# Nanobody design against a winged helix-turn-helix domain-containing protein from Betaproteobacteria

Target sequence, possibly a single domain of the protein: MNRDAQLAAIMKAIPGNESVAQRARLVTALQKLGPITTLEARRHLDVLMPAARIHELRHGQGMNILTHRLLRETEAGNLHSVGVYALHPGKWRGA

Starting nanobody, numbered sequentially along the chain: DVQLVESGGGLVQPGGSLRLSCAASESIANVLMLAWYRQGPGEQRELVAVIFNSGITVYADSVKGRFTISRDNAKNMVYLLMSNLRPEDTAVYYCNRPGGGPWGQGTQVTVSS

Modelled complex:
Amino acid sequence: MNRDAQLAAIMKAIPGNESVAQRARLVTALQKLGPITTLEARRHLDVLMPAARIHELRHGQGMNILTHRLLRETEAGNLHSVGVYALHPGKWRGA
Amino acid sequence: DVQLVESGGGLVQPGGSLRLSCAASESIANVLMLAWYRQGPGEQRELVAVIFNSGITVYADSVKGRFTISRDNAKNMVYLLMSNLRPEDTAVYYCNRPGGGPWGQGTQVTVSS
């Protein structure tokens, strides 16, 4: 099953605009698919403010989610920095 | 699909507590996530709480701090401990896998002042 189909399945399984649904979609994706880009969170998981939901998961649930930056080449040939969330072992220790 | 049967509902006074149970027909040890939902009179079914096989939990803002979801994989049970109940918690409560099979009959919780 390709990545887009997996993301669509998460959205279908956990629909809705409530913060609980958005957090559940993010947790599912991080656990099942590994690292998730901010673009995937917005476009495929319908998480409008990914940073806010990640903040809640870090501080409310102690999830050790790290943010990484990756360079991606656009169709125009330009390099763009893309945020990536990744779940790591242990508890969130940042402020 | 795993079959899930809800029980434990009842009539309680505001401020009271109740524990809902959800019995699974087969092992839930490898089930990624299990959830409680509720549907109040004239309302759409809403997600209340989710528990993942990792132990991570997420809650609706309206129940955070009052409700606790838990799972017991050895007994194939999911629980919802509800405390400090309010009239707006009155609903039929359902247990299911998100995106899972048909809904059970649910268990009625009535919080009456």

All structures and binding effects described here are model predictions, and experiments could show something different.

## 1. N53I/V58G

N53I/V58G, a pair of CDR2 changes, badly underperforms the starting design in silico. Originally the binder's N53 only grazes target Q31, while its V58 rests against target A24. The mutant cannot be placed reliably on the target. Glycine removes a hydrophobic side chain and loosens the backbone, a plausible cause, though N53I may share the blame. The starting design remains the reference.

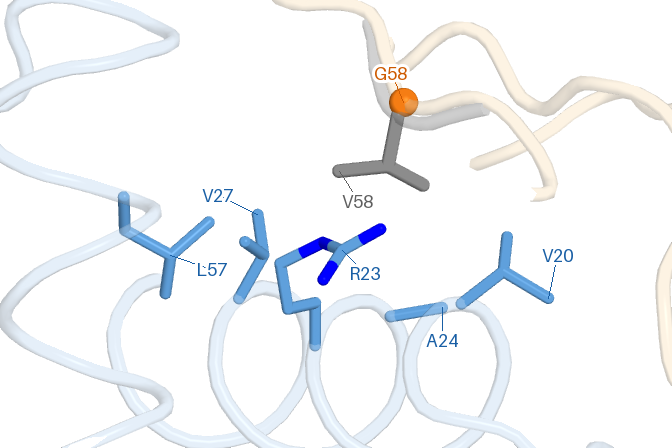
V58G near target V20, R23, A24, V27 and L57, with the mutant laid onto the earlier pose (old side chain gray, new orange, target residues blue). Dashes in these pictures mark polar contacts in a single prediction; only those that persist from model to model count as bonds in the text.

## 2. T57L/G100D

With T57L in CDR2 and G100D in CDR3, the modelled interaction gets stronger. The binder's T57 hydrogen-bonds to target Q61, and leucine keeps a bond to that residue through its backbone, so the hydroxyl appears dispensable. Binder position 100 has no lasting target contact before or after, and V58 loses touch with target A24. These contacts do not explain the gain, and neither change can be credited alone. Both enter the reference.

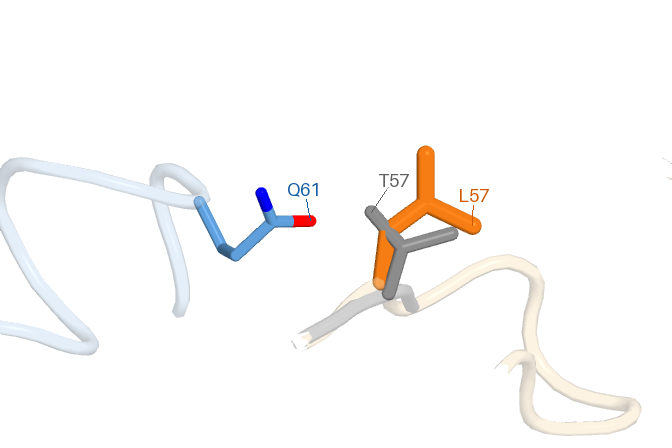
T57L beside target Q61.

## 3. F52T

F52T in CDR2 makes the modelled interaction much weaker. The reference's phenylalanine covers target A24, V27 and T28, a largely nonpolar patch of helix. With threonine, no dependable binding arrangement emerges. The small, polar side chain probably cannot cover that surface, which suggests the ring is an anchor. F52 stays.

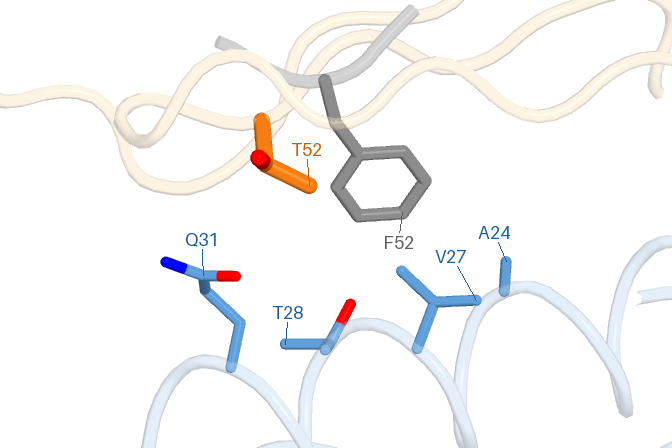
F52T with target A24, V27, T28 and Q31.

## 4. L32Y

The CDR1 mutant L32Y underperforms the reference in silico. Leucine touches only target K32, whereas tyrosine also reaches T28 and hydrogen-bonds to Q31. The added contacts do not account for the loss. One possibility is that the bond fails to repay the cost of stripping water from the hydroxyl. The change is dropped.

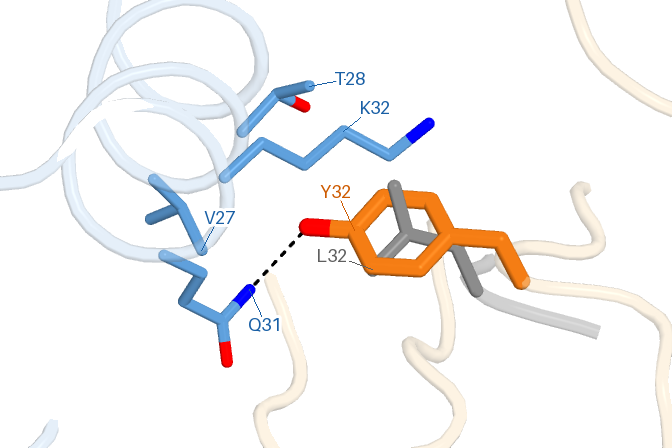
L32Y with target V27, T28, Q31 and K32.

## 5. L32F

L32F outperforms the reference in silico. Where leucine meets just target K32, phenylalanine lies across T28, Q31 and K32, and the binder's framework L47 gains a contact with target A21. These polar target residues all have carbon-rich portions that a ring can cover. The contrast with tyrosine suggests that the site favors this coverage without a hydroxyl. F32 joins the reference.

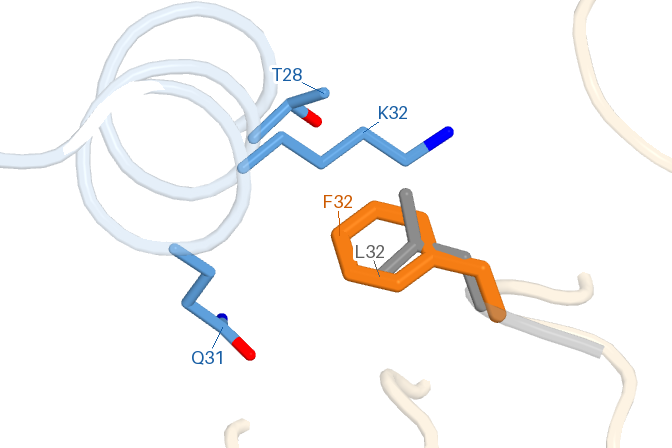
L32F with target T28, Q31 and K32.

## 6. L57I/P98S

The modelled interaction weakens with L57I in CDR2 and P98S in CDR3. The binder's L57 makes a backbone hydrogen bond to target Q61, which isoleucine merely brushes. Branching next to the backbone may shift the local geometry. P98 lightly touches target A13 and I14, and serine retains only the A13 contact. Elsewhere, binder D100 meets target K12, but binder E46 comes near target E18, a potentially repulsive pairing. The cause cannot be isolated, and neither change is kept.

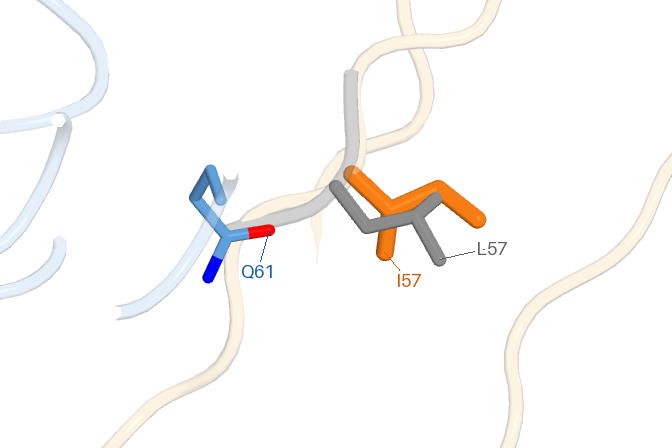
L57I beside target Q61.

## 7. L57I/P98A

L57I/P98A underperforms in silico by a wide margin. Isoleucine again gives up the backbone bond to target Q61, and binder L47 loses target A21. Alanine keeps proline's faint contacts with target A13 and I14, so the contacts do not show why this mutant fares worse than the serine version. Proline may help by stiffening CDR3 next to binder G99, whose backbone bonds to target A13, but both replacements come with L57I. The reference is unchanged.

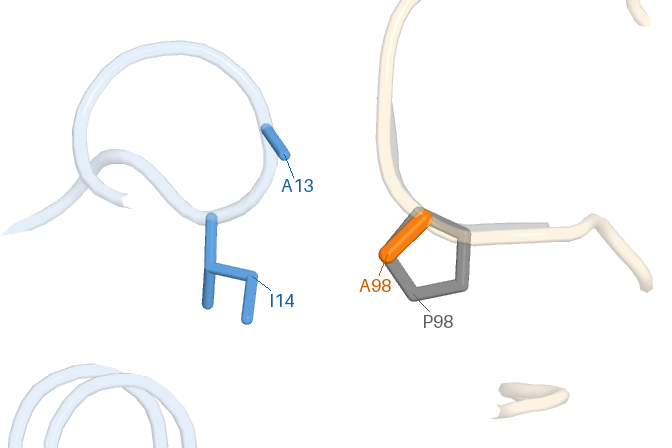
P98A with target A13 and I14.

## 8. F32K/I56F

Combining F32K in CDR1 with I56F in CDR2 sharply weakens the modelled interaction. Lysine holds none of the ring's contacts with target T28, Q31 and K32, perhaps because the target's own lysine repels it. The binder's I56 fits against target V27, Q61 and M63, while the bulkier phenylalanine keeps only M63 and reaches L87 instead. Binder L47 also loses target A21. Either change could be costly, and both are discarded.

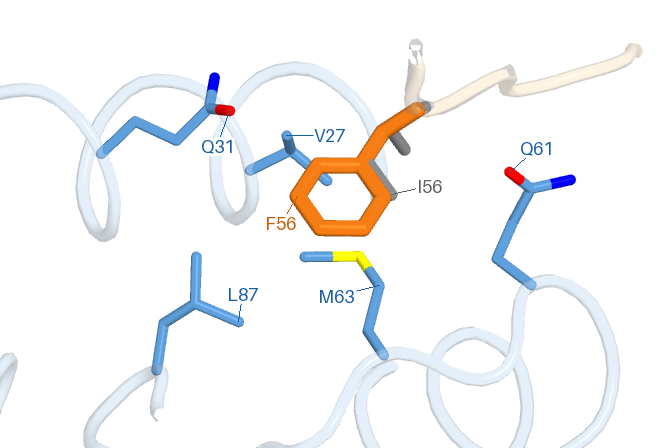
I56F with target V27, Q31, Q61, M63 and L87.

## 9. V58L

V58L strengthens the modelled interaction. In the current reference, valine touches target V20 and R23. Leucine contacts R23, A24 and Q61, although binder A60 loses its contact with target V20. The extra carbon probably lets the side chain better fill the space between two helical stretches of the target. L58 is carried into the reference.

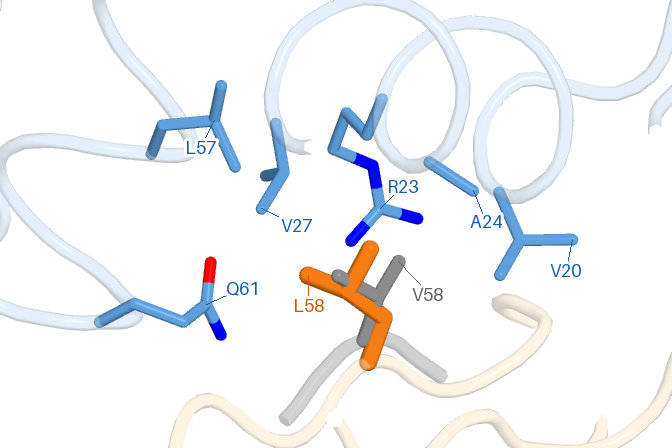
V58L with target V20, R23, A24, V27, L57 and Q61.

## 10. F32D/L58H

In silico, F32D/L58H underperforms severely. The reference's F32 covers target T28, Q31 and K32, and its L58 sits against target R23, A24 and Q61. The mutant has no trustworthy placement, so its contacts are unknown. Aspartate could in principle pair with target K32, but replacing two hydrophobic side chains with polar ones likely sacrifices too much packing. Their separate effects are unresolved, and the reference stands.

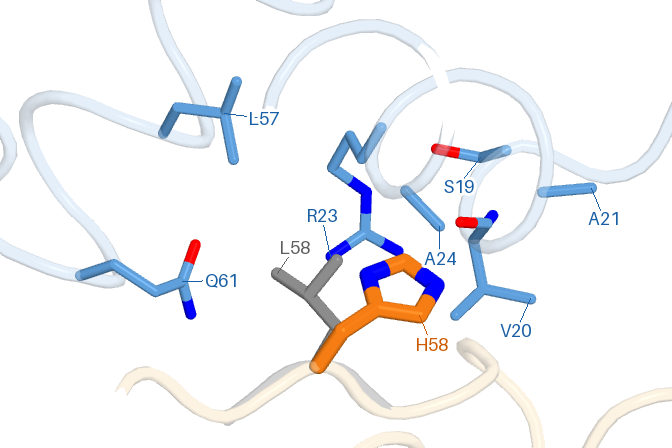
L58H near target S19, V20, A21, R23, A24, L57 and Q61, with the mutant laid onto the earlier pose.

## 11. L57V/L58M

L57V/L58M gives a weaker modelled interaction. Valine preserves the backbone bond to target Q61, so branching at binder position 57 does not necessarily break it. Methionine keeps leucine's contacts with target R23, A24 and Q61 and adds V27. However, the salt bridge between the binder's framework D61 and target R23 disappears. The longer side chain may disturb the arginine, though valine could also contribute. Both leucines stay.

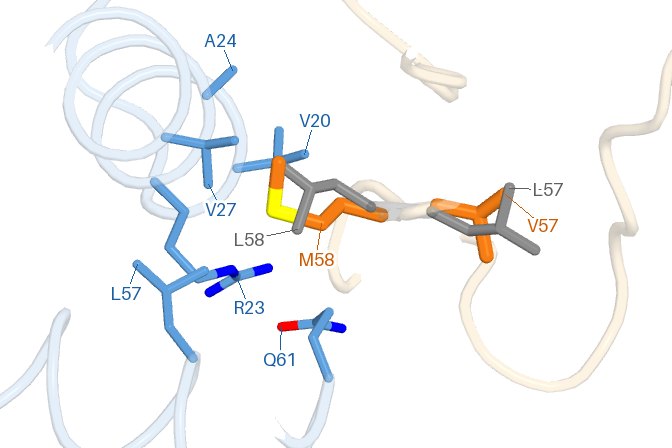
L57V and L58M with target V20, R23, A24, V27, L57 and Q61.

## 12. Y59F

Y59F in CDR2 leaves the modelled interaction about the same. Tyrosine and phenylalanine both hydrogen-bond to target R23 through the binder's backbone, which likely explains why removing the hydroxyl matters little. The reference keeps Y59.

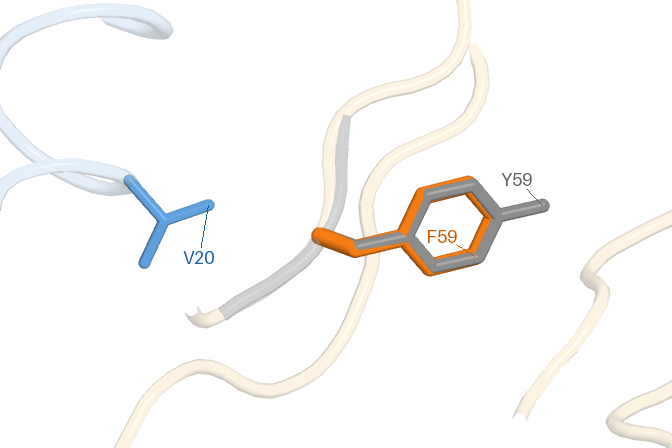
Y59F near target V20.

## 13. Y59H

Y59H performs on a par with the reference in silico. The backbone bond to target R23 survives, and binder A60 regains its contact with target V20 without evident benefit. Three different rings fare alike, suggesting that this position contributes mainly through its backbone. Y59 is retained.

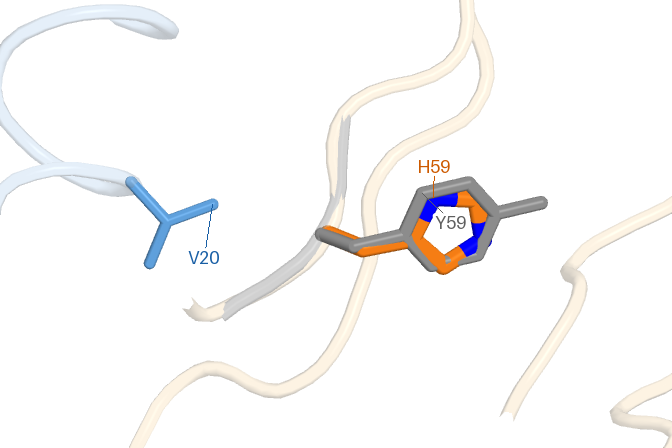
Y59H near target V20.

## 14. F52D

Under F52D, the modelled interaction becomes far weaker. The reference's ring lies over target A24 and V27. The mutant binds in a different orientation, with aspartate touching target V20 and forming a salt bridge to R23. As with threonine, the likely problem is lost cover over the nonpolar patch, and the new charge pair does not compensate. The change is rejected.

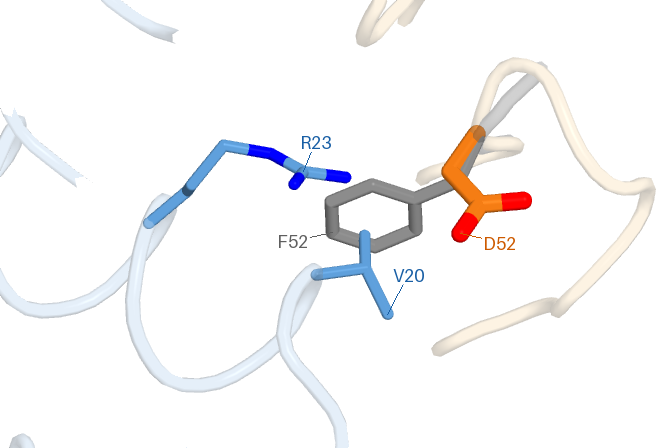
F52D with target V20 and R23, with the old binder laid onto the new pose.

## 15. L58F

L58F heavily underperforms the reference in silico. Phenylalanine keeps leucine's contacts with target R23, A24 and Q61 and adds target V27 and L57. Yet target R23 loses both its hydrogen bond to the backbone of binder Y59 and its salt bridge with binder D61. The ring probably crowds the arginine, echoing the methionine mutant and suggesting a size limit. L58 stays.

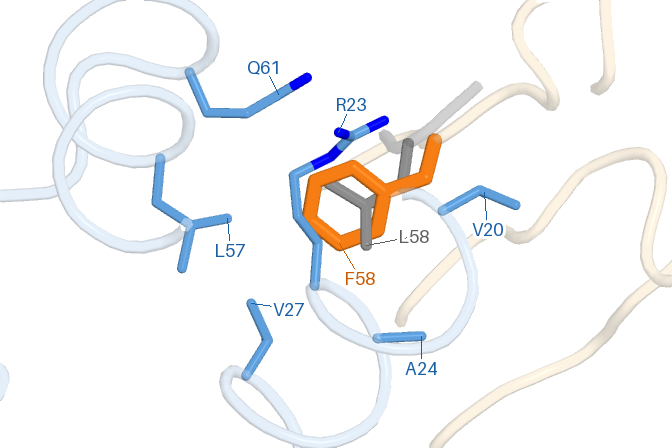
L58F with target V20, R23, A24, V27, L57 and Q61.

## 16. F32L/I56T

For F32L/I56T, the modelled interaction is weaker. Returning to leucine gives up target T28 and Q31 and leaves only K32, consistent with mutant 5. Isoleucine's packing against target V27, Q61 and M63 gives way to glancing threonine contacts with Q31, Q61 and M63. Binder F52 picks up target T28, but binder L57 loses its backbone bond to target Q61. Both changes appear to thin the interface, and neither is adopted.

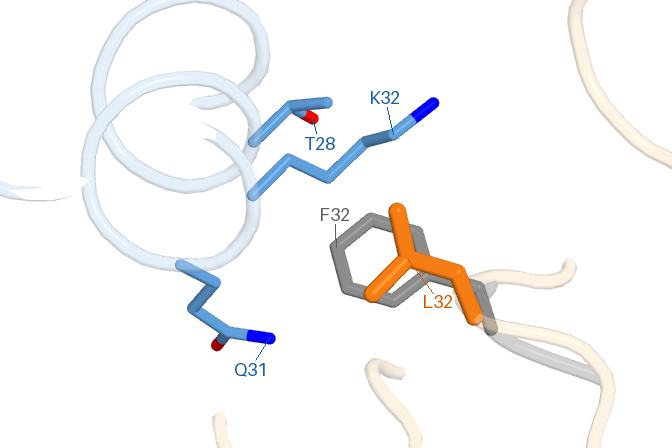
F32L with target T28, Q31 and K32.

## What the predictions favor

The best design is mutant 9, which carries L32F/T57L/V58L/G100D. It far outperforms the starting nanobody in silico, and its interface is predicted with confidence.

Final sequence: DVQLVESGGGLVQPGGSLRLSCAASESIANVFMLAWYRQGPGEQRELVAVIFNSGILLYADSVKGRFTISRDNAKNMVYLLMSNLRPEDTAVYYCNRPGDGPWGQGTQVTVSS

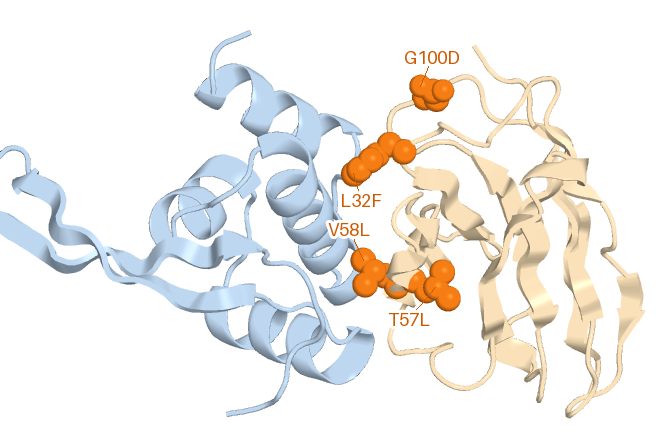
The whole final complex, with the target pale blue, the binder pale orange and side chains that differ from the start as orange spheres.

The predictions favor hydrophobic side chains of well-matched size along the target's helical face from V20 to K32. Binder position 52 wants phenylalanine over target A24 and V27. Position 32 does best with phenylalanine across target T28, Q31 and K32, ahead of leucine and tyrosine. Position 58 prefers leucine, which reaches target R23, A24 and Q61 while leaving the arginine's polar bonds intact. I56, against target V27, Q61 and M63, looks worth keeping, as do the binder's L57 and P98, although none is tested alone. The contribution of binder D100 is unresolved.

Polar contacts surround this core. Binder D61 and the backbone of Y59 hold target R23, while the backbones of binder L57 and G99 bond to target Q61 and A13, respectively. Position 59 tolerates each ring tried. Binder S54 bonds to target Q31, M33 meets target I14, and L47 covers target V20 and A21, but these three positions are never varied.

The predictions argue against small polar or acidic residues at binder position 52 and against oversized ones at 58. Charges at 32 and glycine or histidine at 58 also look unfavorable, on the weaker evidence of paired changes. Above all, they disfavor extra packing that comes at the expense of the bonds to target R23.